# Minibinder variants against an alkylmercury lyase

Target, alkylmercury lyase from Microbacteriaceae (possibly a single domain): MQIEVLHIDECPNLEDAMASLAEVLEELSLGHILITSTLIRSPAEAAKHRFAGSPTVLIEGLDAVPGTEPTSNLACRIYRDGQKIAGSPDKDSLRKAIQAHLRANNSE

Starting binder: GYSEKDIEEFSEEIVEIYKEIQEELKERGFSEEAKRLLEEMLEKMKEYGLSEDVQELLLKNAKFMAKRLDEEAFINMLKQLRDFLEENKDFYRQ

A model of the two together, with the target as the first chain:
Amino acid sequence: MQIEVLHIDECPNLEDAMASLAEVLEELSLGHILITSTLIRSPAEAAKHRFAGSPTVLIEGLDAVPGTEPTSNLACRIYRDGQKIAGSPDKDSLRKAIQAHLRANNSE
Amino acid sequence: GYSEKDIEEFSEEIVEIYKEIQEELKERGFSEEAKRLLEEMLEKMKEYGLSEDVQELLLKNAKFMAKRLDEEAFINMLKQLRDFLEENKDFYRQ
């Protein structure tokens, strides 16, 4: 399983995203899976990735929290979880996304 | 905003972050359009009744972007944020 975090330089929300991912992976007994961080430096780089604002979490190349349009703007991403707005995805959304990819990979 | 109206309706922490953004825009020589959009964001946060936690998130993001984006990108970011707040305004008024 490949997990990648796309971010802009010194993104204030990167640490929260990385921490949430690490916690979820540990809870799922997947602490051996590496989280790759990828720095997006330009609109051209953003356009080559499925970047939807910083941070964007990709699991097997797909946005873990779909519904945000890709963008070439090197800006912070806003996540909505019901009544809450945050700068990084919540653990429940990350857990569901990881588990869905685990089921898909096992079926193939 | 540094306006007396805006300051009276926000916590000290929110006002401080807003002041830091204004200083960055001034230091980088950003246009009146950028400054107006930032003020509009503050007004929308008040109008829609956003919690202080959300206000802080949005302003800290804006502060970070004010240091890193060129003016056109900063303006586009603020416009996208305005559109996001408009789409979600009824959620926060409830």
């Amino acid at each position: 399983m490949q997990i990648e975090v796309l971010h802009i330089d010194e993104c204030p929300n990167l640490e929260d995203a990385m921490a949430s991912l690490a916690e979820v992976l540990e809870e799922l007994s997947l602490g051996h899976i590496l989280i790759t961080s990828t720095l997006i430096r330009s609109p051209a780089e953003a356009a080559k990735h499925r970047f939807a604002g910083s941070p964007t979490v990709l699991i097997e190349g797909l946005d873990a929290v779909p519904g945000t349009e890709p963008t070439s703007n090197l800006a912070c991403r806003i996540y909505r979880d019901g009544q809450k707005i945050a700068g990084s995805p919540d653990k429940d959304s990350l857990r569901k996304a990881i588990q869905a990819h685990l089921r898909a990979n096992n079926s193939e | 905003g540094y306006s007396e109206k805006d300051i009276e309706e926000f916590s000290e922490e929110i006002v401080e972050i807003y002041k830091e953004i204004q200083e960055e825009l001034k230091e980088r020589g950003f246009s009146e359009e950028a400054k107006r959009l930032l003020e509009e964001m503050l007004e929308k946060m008040k109008e829609y009744g956003l919690s202080e936690d959300v206000q802080e998130l949005l302003l800290k993001n804006a502060k970070f972007m004010a240091k890193r984006l060129d003016e056109e990108a900063f303006i586009n970011m603020l416009k996208q944020l305005r559109d996001f707040l408009e789409e979600n305004k009824d959620f926060y008024r409830q």

The target site consisted mostly of loops, spanning Ile8 to Pro12 and Asn73 to Ile78, together with the helical Asn13 and the strand and loop residues Tyr79, Arg80 and Gln83 to Gly87. All structures and binding effects were model predictions, and experiments might show otherwise. Mutations always refer to the binder, and each variant was made from the best design so far and compared with it.

## Binder helices 3 and 4

The first variant combined L57I, N61W and F64N in helix 3. The starting design could not be placed reliably on the target, so the original residues had no assignable contacts. The variant was predicted to bind more weakly. Its placement was also uncertain, leaving the result unexplained.

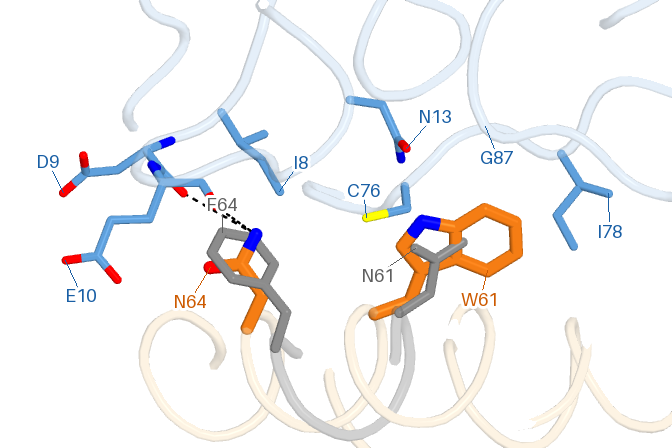
N61W and F64N near target Ile8, Glu10, Asn13 and Cys76, with old side chains in gray, new ones in orange and target residues in blue. Each close-up shows one of several predicted models, with close polar atoms joined by dashes; some don't hold up in repeat predictions, and the text doesn't count them.

N61S and F64Y in helix 3 were paired with F84L in helix 4, again without known contacts. This variant was expected to be a weaker binder. No dependable pose emerged, and the three effects could not be separated.

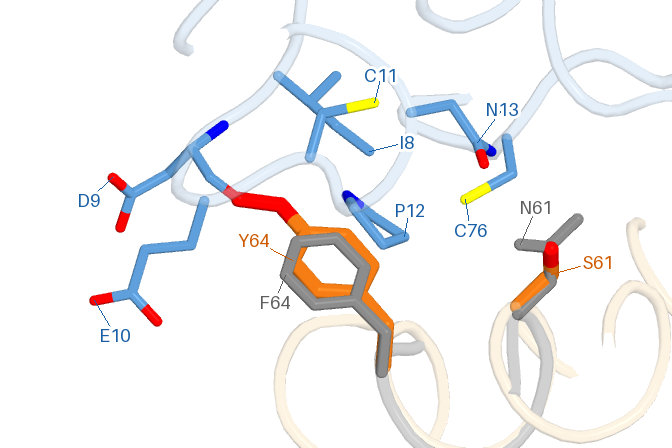
F64Y and N61S with target Ile8 to Asn13 and Cys76.

L58W replaced a helix 3 leucine, whose partners were likewise undefined, with a bulky aromatic residue. Predicted binding weakened. Crowding was possible, but the pose was too uncertain to show it.

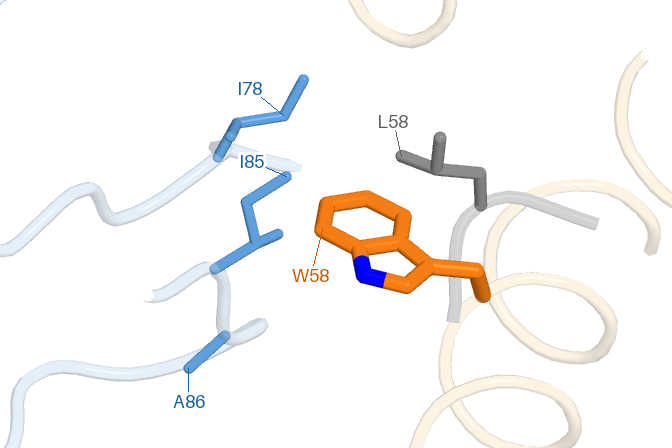
L58W with target Ile78, Ile85 and Ala86.

N61L and F91L put leucines into helices 3 and 4, at positions with no established contacts. Predicted binding was about the same, and the pose stayed unresolved.

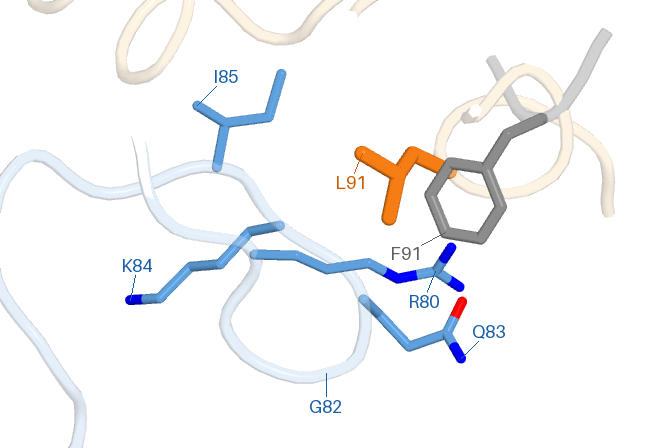
F91L with target Arg80 and Gly82 to Ile85.

L57N exchanged another helix 3 leucine of unknown contacts for a small polar residue. The variant was predicted to bind more weakly and still lacked a reliable placement. Asparagine's poor helix propensity may have contributed. The starting sequence remained the best design so far.

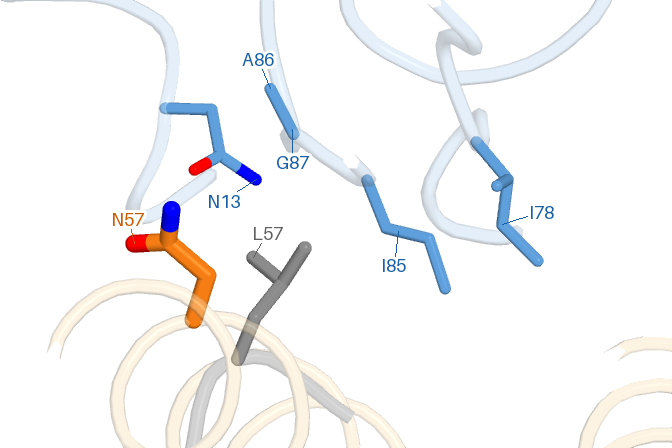
L57N with target Asn13, Ile78 and Ile85 to Gly87.

## Around target Cys76 and Ile78

Q80N and L81H changed neighboring helix 4 residues, neither with a defined partner. The pair was predicted to bind more tightly and was carried forward. The binder now had a discernible pose, in which its His81 lay against target Ile78 and its Asn80 made no consistent contact. Histidine was the more plausible contributor, although neither mutation was tested alone.

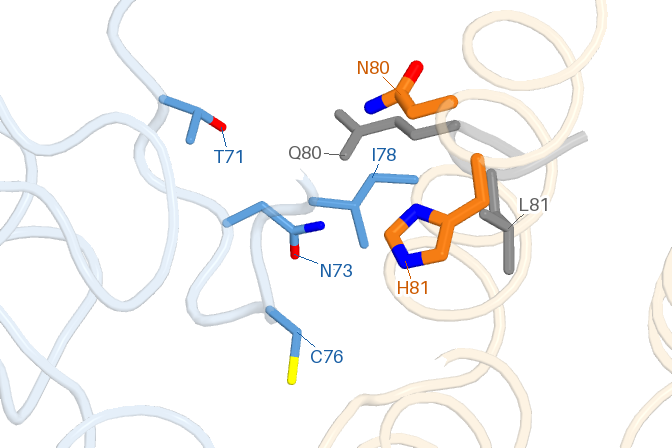
L81H and Q80N with target Thr71, Asn73, Cys76 and Ile78.

N61M replaced a helix 3 asparagine that hydrogen-bonded to target Asn13 and touched target Cys76. The variant was expected to be a far stronger binder and became the best design so far. Met61 gave up the hydrogen bond and lay across target Cys76 and Ile78, a nonpolar patch that probably suited its long, flexible side chain. Elsewhere, binder His81 gained a hydrogen bond to the backbone of target Cys76, binder Met65 reached target Ile8, and binder Arg68 formed a salt bridge with target Glu10. Binder Leu57 and Phe64 lost some packing.

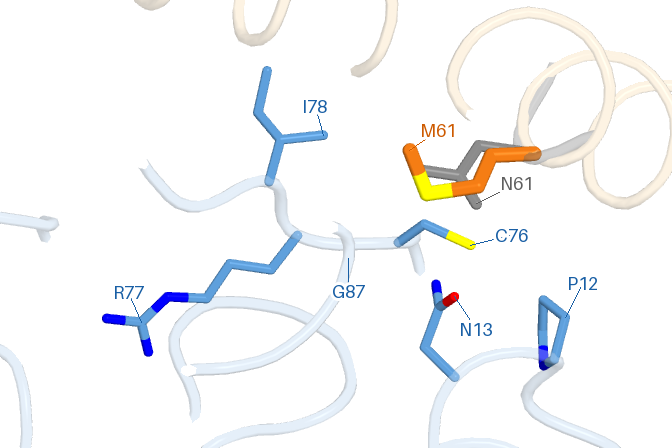
N61M with target Pro12, Asn13, Cys76 and Ile78.

## Target Asn73 to Cys76 and Lys84 to Ala86

A73L enlarged a helix 4 alanine whose backbone hydrogen-bonded to target Asn73. The variant was predicted to bind more weakly. Leucine kept that bond and added packing against the same asparagine, so the contacts did not explain the decline. A larger hydrophobic group may have offered little beside this polar residue.

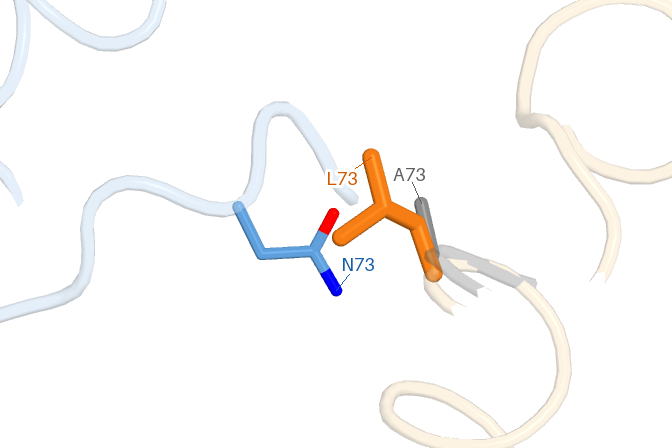
A73L with target Asn73.

V54K altered a helix 3 valine that rested on target Lys84 and Ile85. A far weaker binder was expected. The lysine retained both contacts and hydrogen-bonded to the backbone of target Ile85, but the salt bridge from binder Asp53 to target Lys84 disappeared, as did the hydrogen bond from binder Asn88 to target Arg80. A positive charge beside the target's lysine probably cost more than the new bond and some added packing nearby could repay.

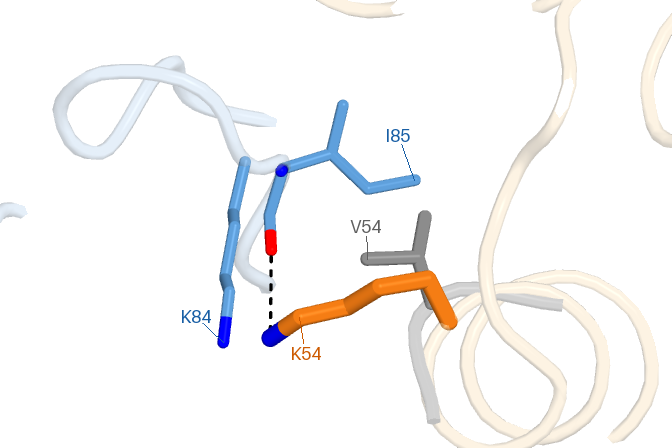
V54K with target Lys84 and Ile85.

M77D substituted an acid for the helix 4 methionine that contacted target Ala75. Predicted binding was far weaker. Aspartate still touched that alanine and formed a hydrogen bond to the backbone of target Cys76, while binder Met65 lost target Ala75 and binder Ala73 lost its backbone bond. The likely problem was stripping water from a carboxylate against a largely nonpolar loop.

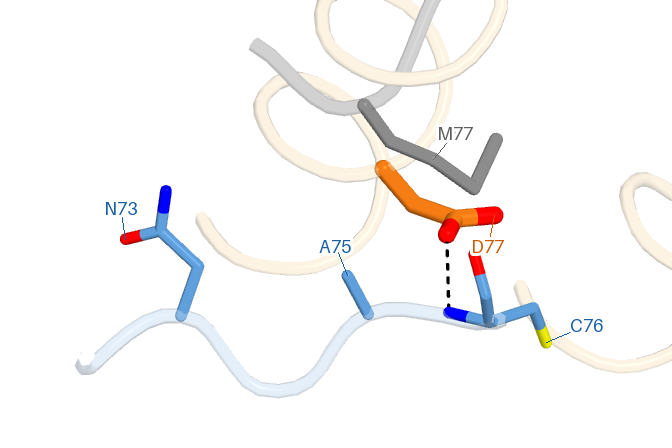
M77D with target Asn73, Ala75 and Cys76.

L57K changed the helix 3 leucine that sat against target Ala86. This variant was predicted to bind more weakly. Lysine kept the contact but gained no partner for its charge. Together with L57N, this suggested a preference for a hydrophobic residue here.

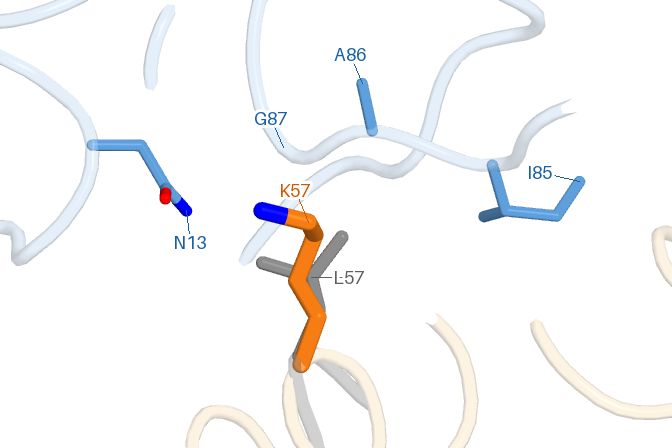
L57K with target Asn13 and Ile85 to Gly87.

S51R and L58K replaced a loop serine that grazed target Lys84 and a helix 3 leucine that covered target Ile78. The combination was expected to be a far weaker binder. The pose shifted, and the salt bridge from binder Asp53 to target Lys84 broke. Both new residues hydrogen-bonded to the target backbone, Arg51 at Gln83 and Lys58 at Cys76. However, the arginine approached the like charge of target Arg80, and the lysine lay on hydrophobic target Ile78. Either mismatch could have been responsible.

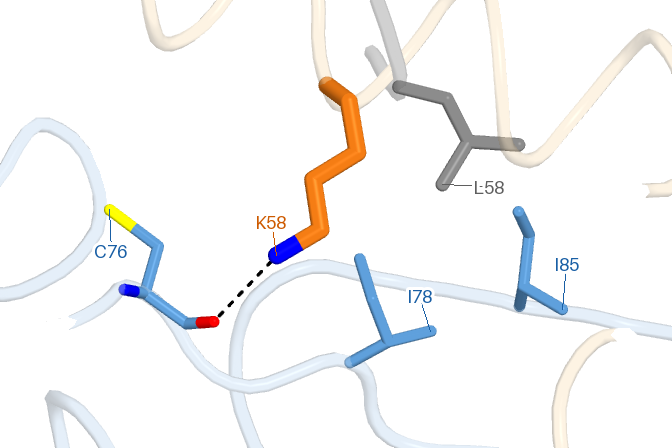
L58K with target Cys76, Ile78 and Ile85.

## The periphery and target Ile8 to Pro12

K5V, in a loop, and K35V, in helix 2, were combined with the loop mutation L69H. Neither lysine contacted the target consistently, and the leucine only brushed target Asn73, Leu74 and Ala75. The variant was predicted to bind more tightly, and all three mutations were retained. None of the new residues made a lasting contact. Binder Phe64 regained target Ile8 and Cys11, and binder Leu57 regained target Ile85, whereas the salt bridge from binder Arg68 and some other packing were lost. The benefit was presumably indirect and could not be assigned to one mutation.

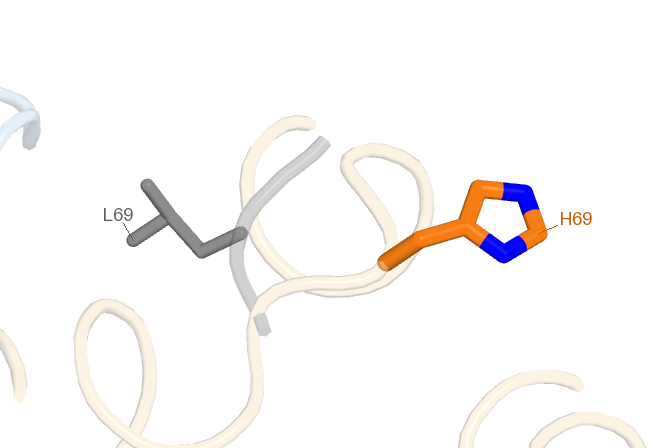
L69H, with the previous binder superposed on the new pose and no target residue near enough to draw.

F64W enlarged the helix 3 phenylalanine that nestled among target Ile8, Glu10, Cys11, Pro12 and Cys76. Weaker binding was predicted. Tryptophan preserved those contacts and added a hydrogen bond to the backbone of target Glu10, but binder Leu85 parted from target Ile85. The larger ring may have disturbed the seating of the helices.

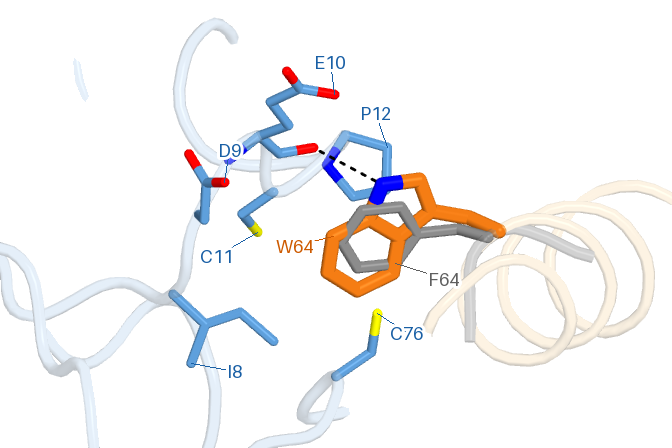
F64W with target Ile8 to Pro12 and Cys76.

## The target loop from Asn73 to Cys76

E71D, A73L and N76G all fell in helix 4. Binder Glu71 had no stable contact, while binder Ala73 bonded through its backbone to target Asn73 and binder Asn76 leaned on the same residue. The variant was predicted to bind far more weakly. The leucine touched target Asn73 without the backbone bond, the aspartate and glycine made no regular contact, and binder Arg68 left target Ile8. A73L had already been unfavorable in an earlier background, and glycine may also have loosened the helix.

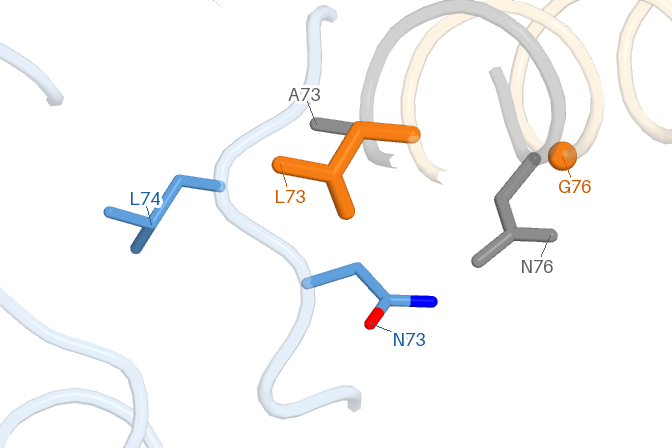
A73L and N76G with target Asn73 and Leu74.

M65E placed an acid where a helix 3 methionine covered target Ala75 and Cys76. It was expected to be a far weaker binder. Glutamate hydrogen-bonded to the backbone of target Cys76 but lost the packing, and binder Arg68, Ala73 and Met77 also lost contacts. As with M77D, a charge against this loop appeared costly.

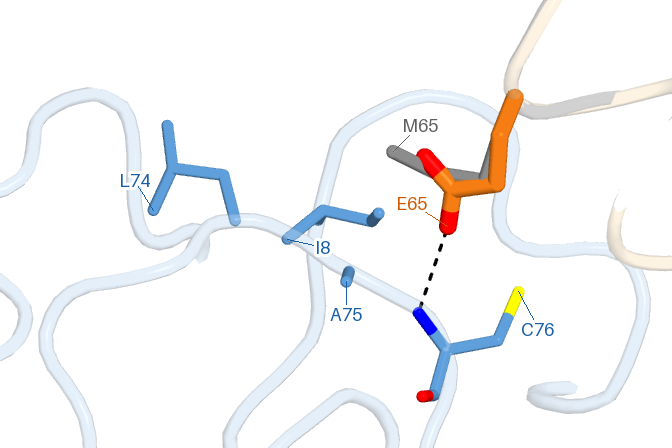
M65E with target Ile8 and Leu74 to Cys76.

M65N replaced the same methionine, still on target Ala75 and Cys76, with a neutral amide. Predicted binding was essentially unchanged, and the methionine stayed. Asparagine touched target Ala75 and bonded to the backbone of target Cys76, although binder Leu58 and Met61 slipped off target Ile78 and binder Arg68 lost its hydrogen bond to target Asp9. The penalty for glutamate therefore probably reflected its charge more than the removal of methionine.

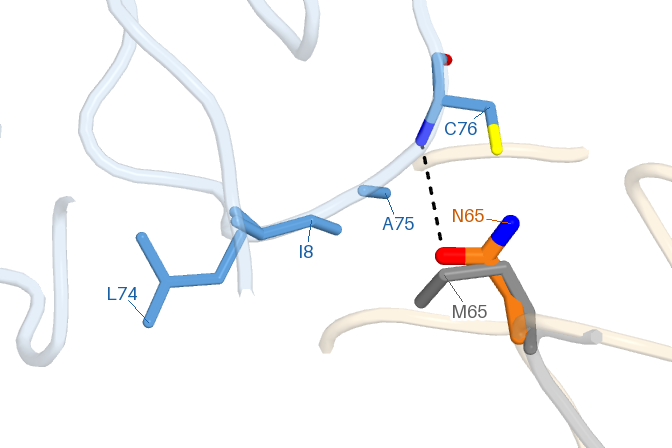
M65N with target Ile8 and Leu74 to Cys76.

## The resulting interface

The best design overall carried K5V, K35V, N61M, L69H, Q80N and L81H: GYSEVDIEEFSEEIVEIYKEIQEELKERGFSEEAVRLLEEMLEKMKEYGLSEDVQELLLKMAKFMAKRHDEEAFINMLKNHRDFLEENKDFYRQ

It was predicted to bind far more tightly than the starting design, through a confidently modelled interface on helices 3 and 4.

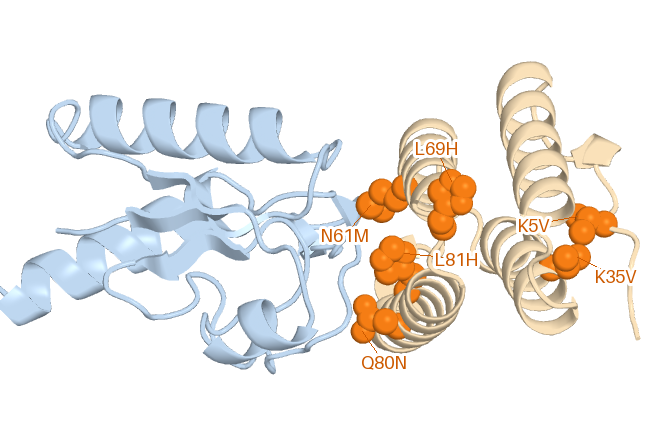
The final complex, with the target in pale blue, the binder in pale orange and side chains that differ from the start as orange spheres.

The predictions favored a mostly nonpolar binder face centered on target Cys76 and Ile78. Methionine at binder position 61 gave the clearest gain, flanked by Leu58, Met77 and His81, which combined packing with a backbone hydrogen bond. At binder position 64, phenylalanine suited the target's Ile8 to Pro12 loop better than tryptophan. Position 65 accepted neutral methionine or asparagine, and position 73 favored alanine over leucine.

Binder Val54, Leu57, Phe84, Leu85 and Tyr92 formed a hydrophobic cluster around target Ile85, and Phe91 rested on target Arg80 and Gln83. At the edges, binder Arg68 and Asn88 hydrogen-bonded to the backbone of target Asp9 and to target Arg80, respectively, and binder Asn76 touched target Asn73. Apart from Val54 and Leu57, these residues were not tested singly.

The predictions disfavored acids at binder positions 65 and 77, and added positive charge near target Arg80, Lys84 and the adjoining hydrophobic surface. A new hydrogen bond to the target backbone was not enough to offset a misplaced charge or an oversized side chain.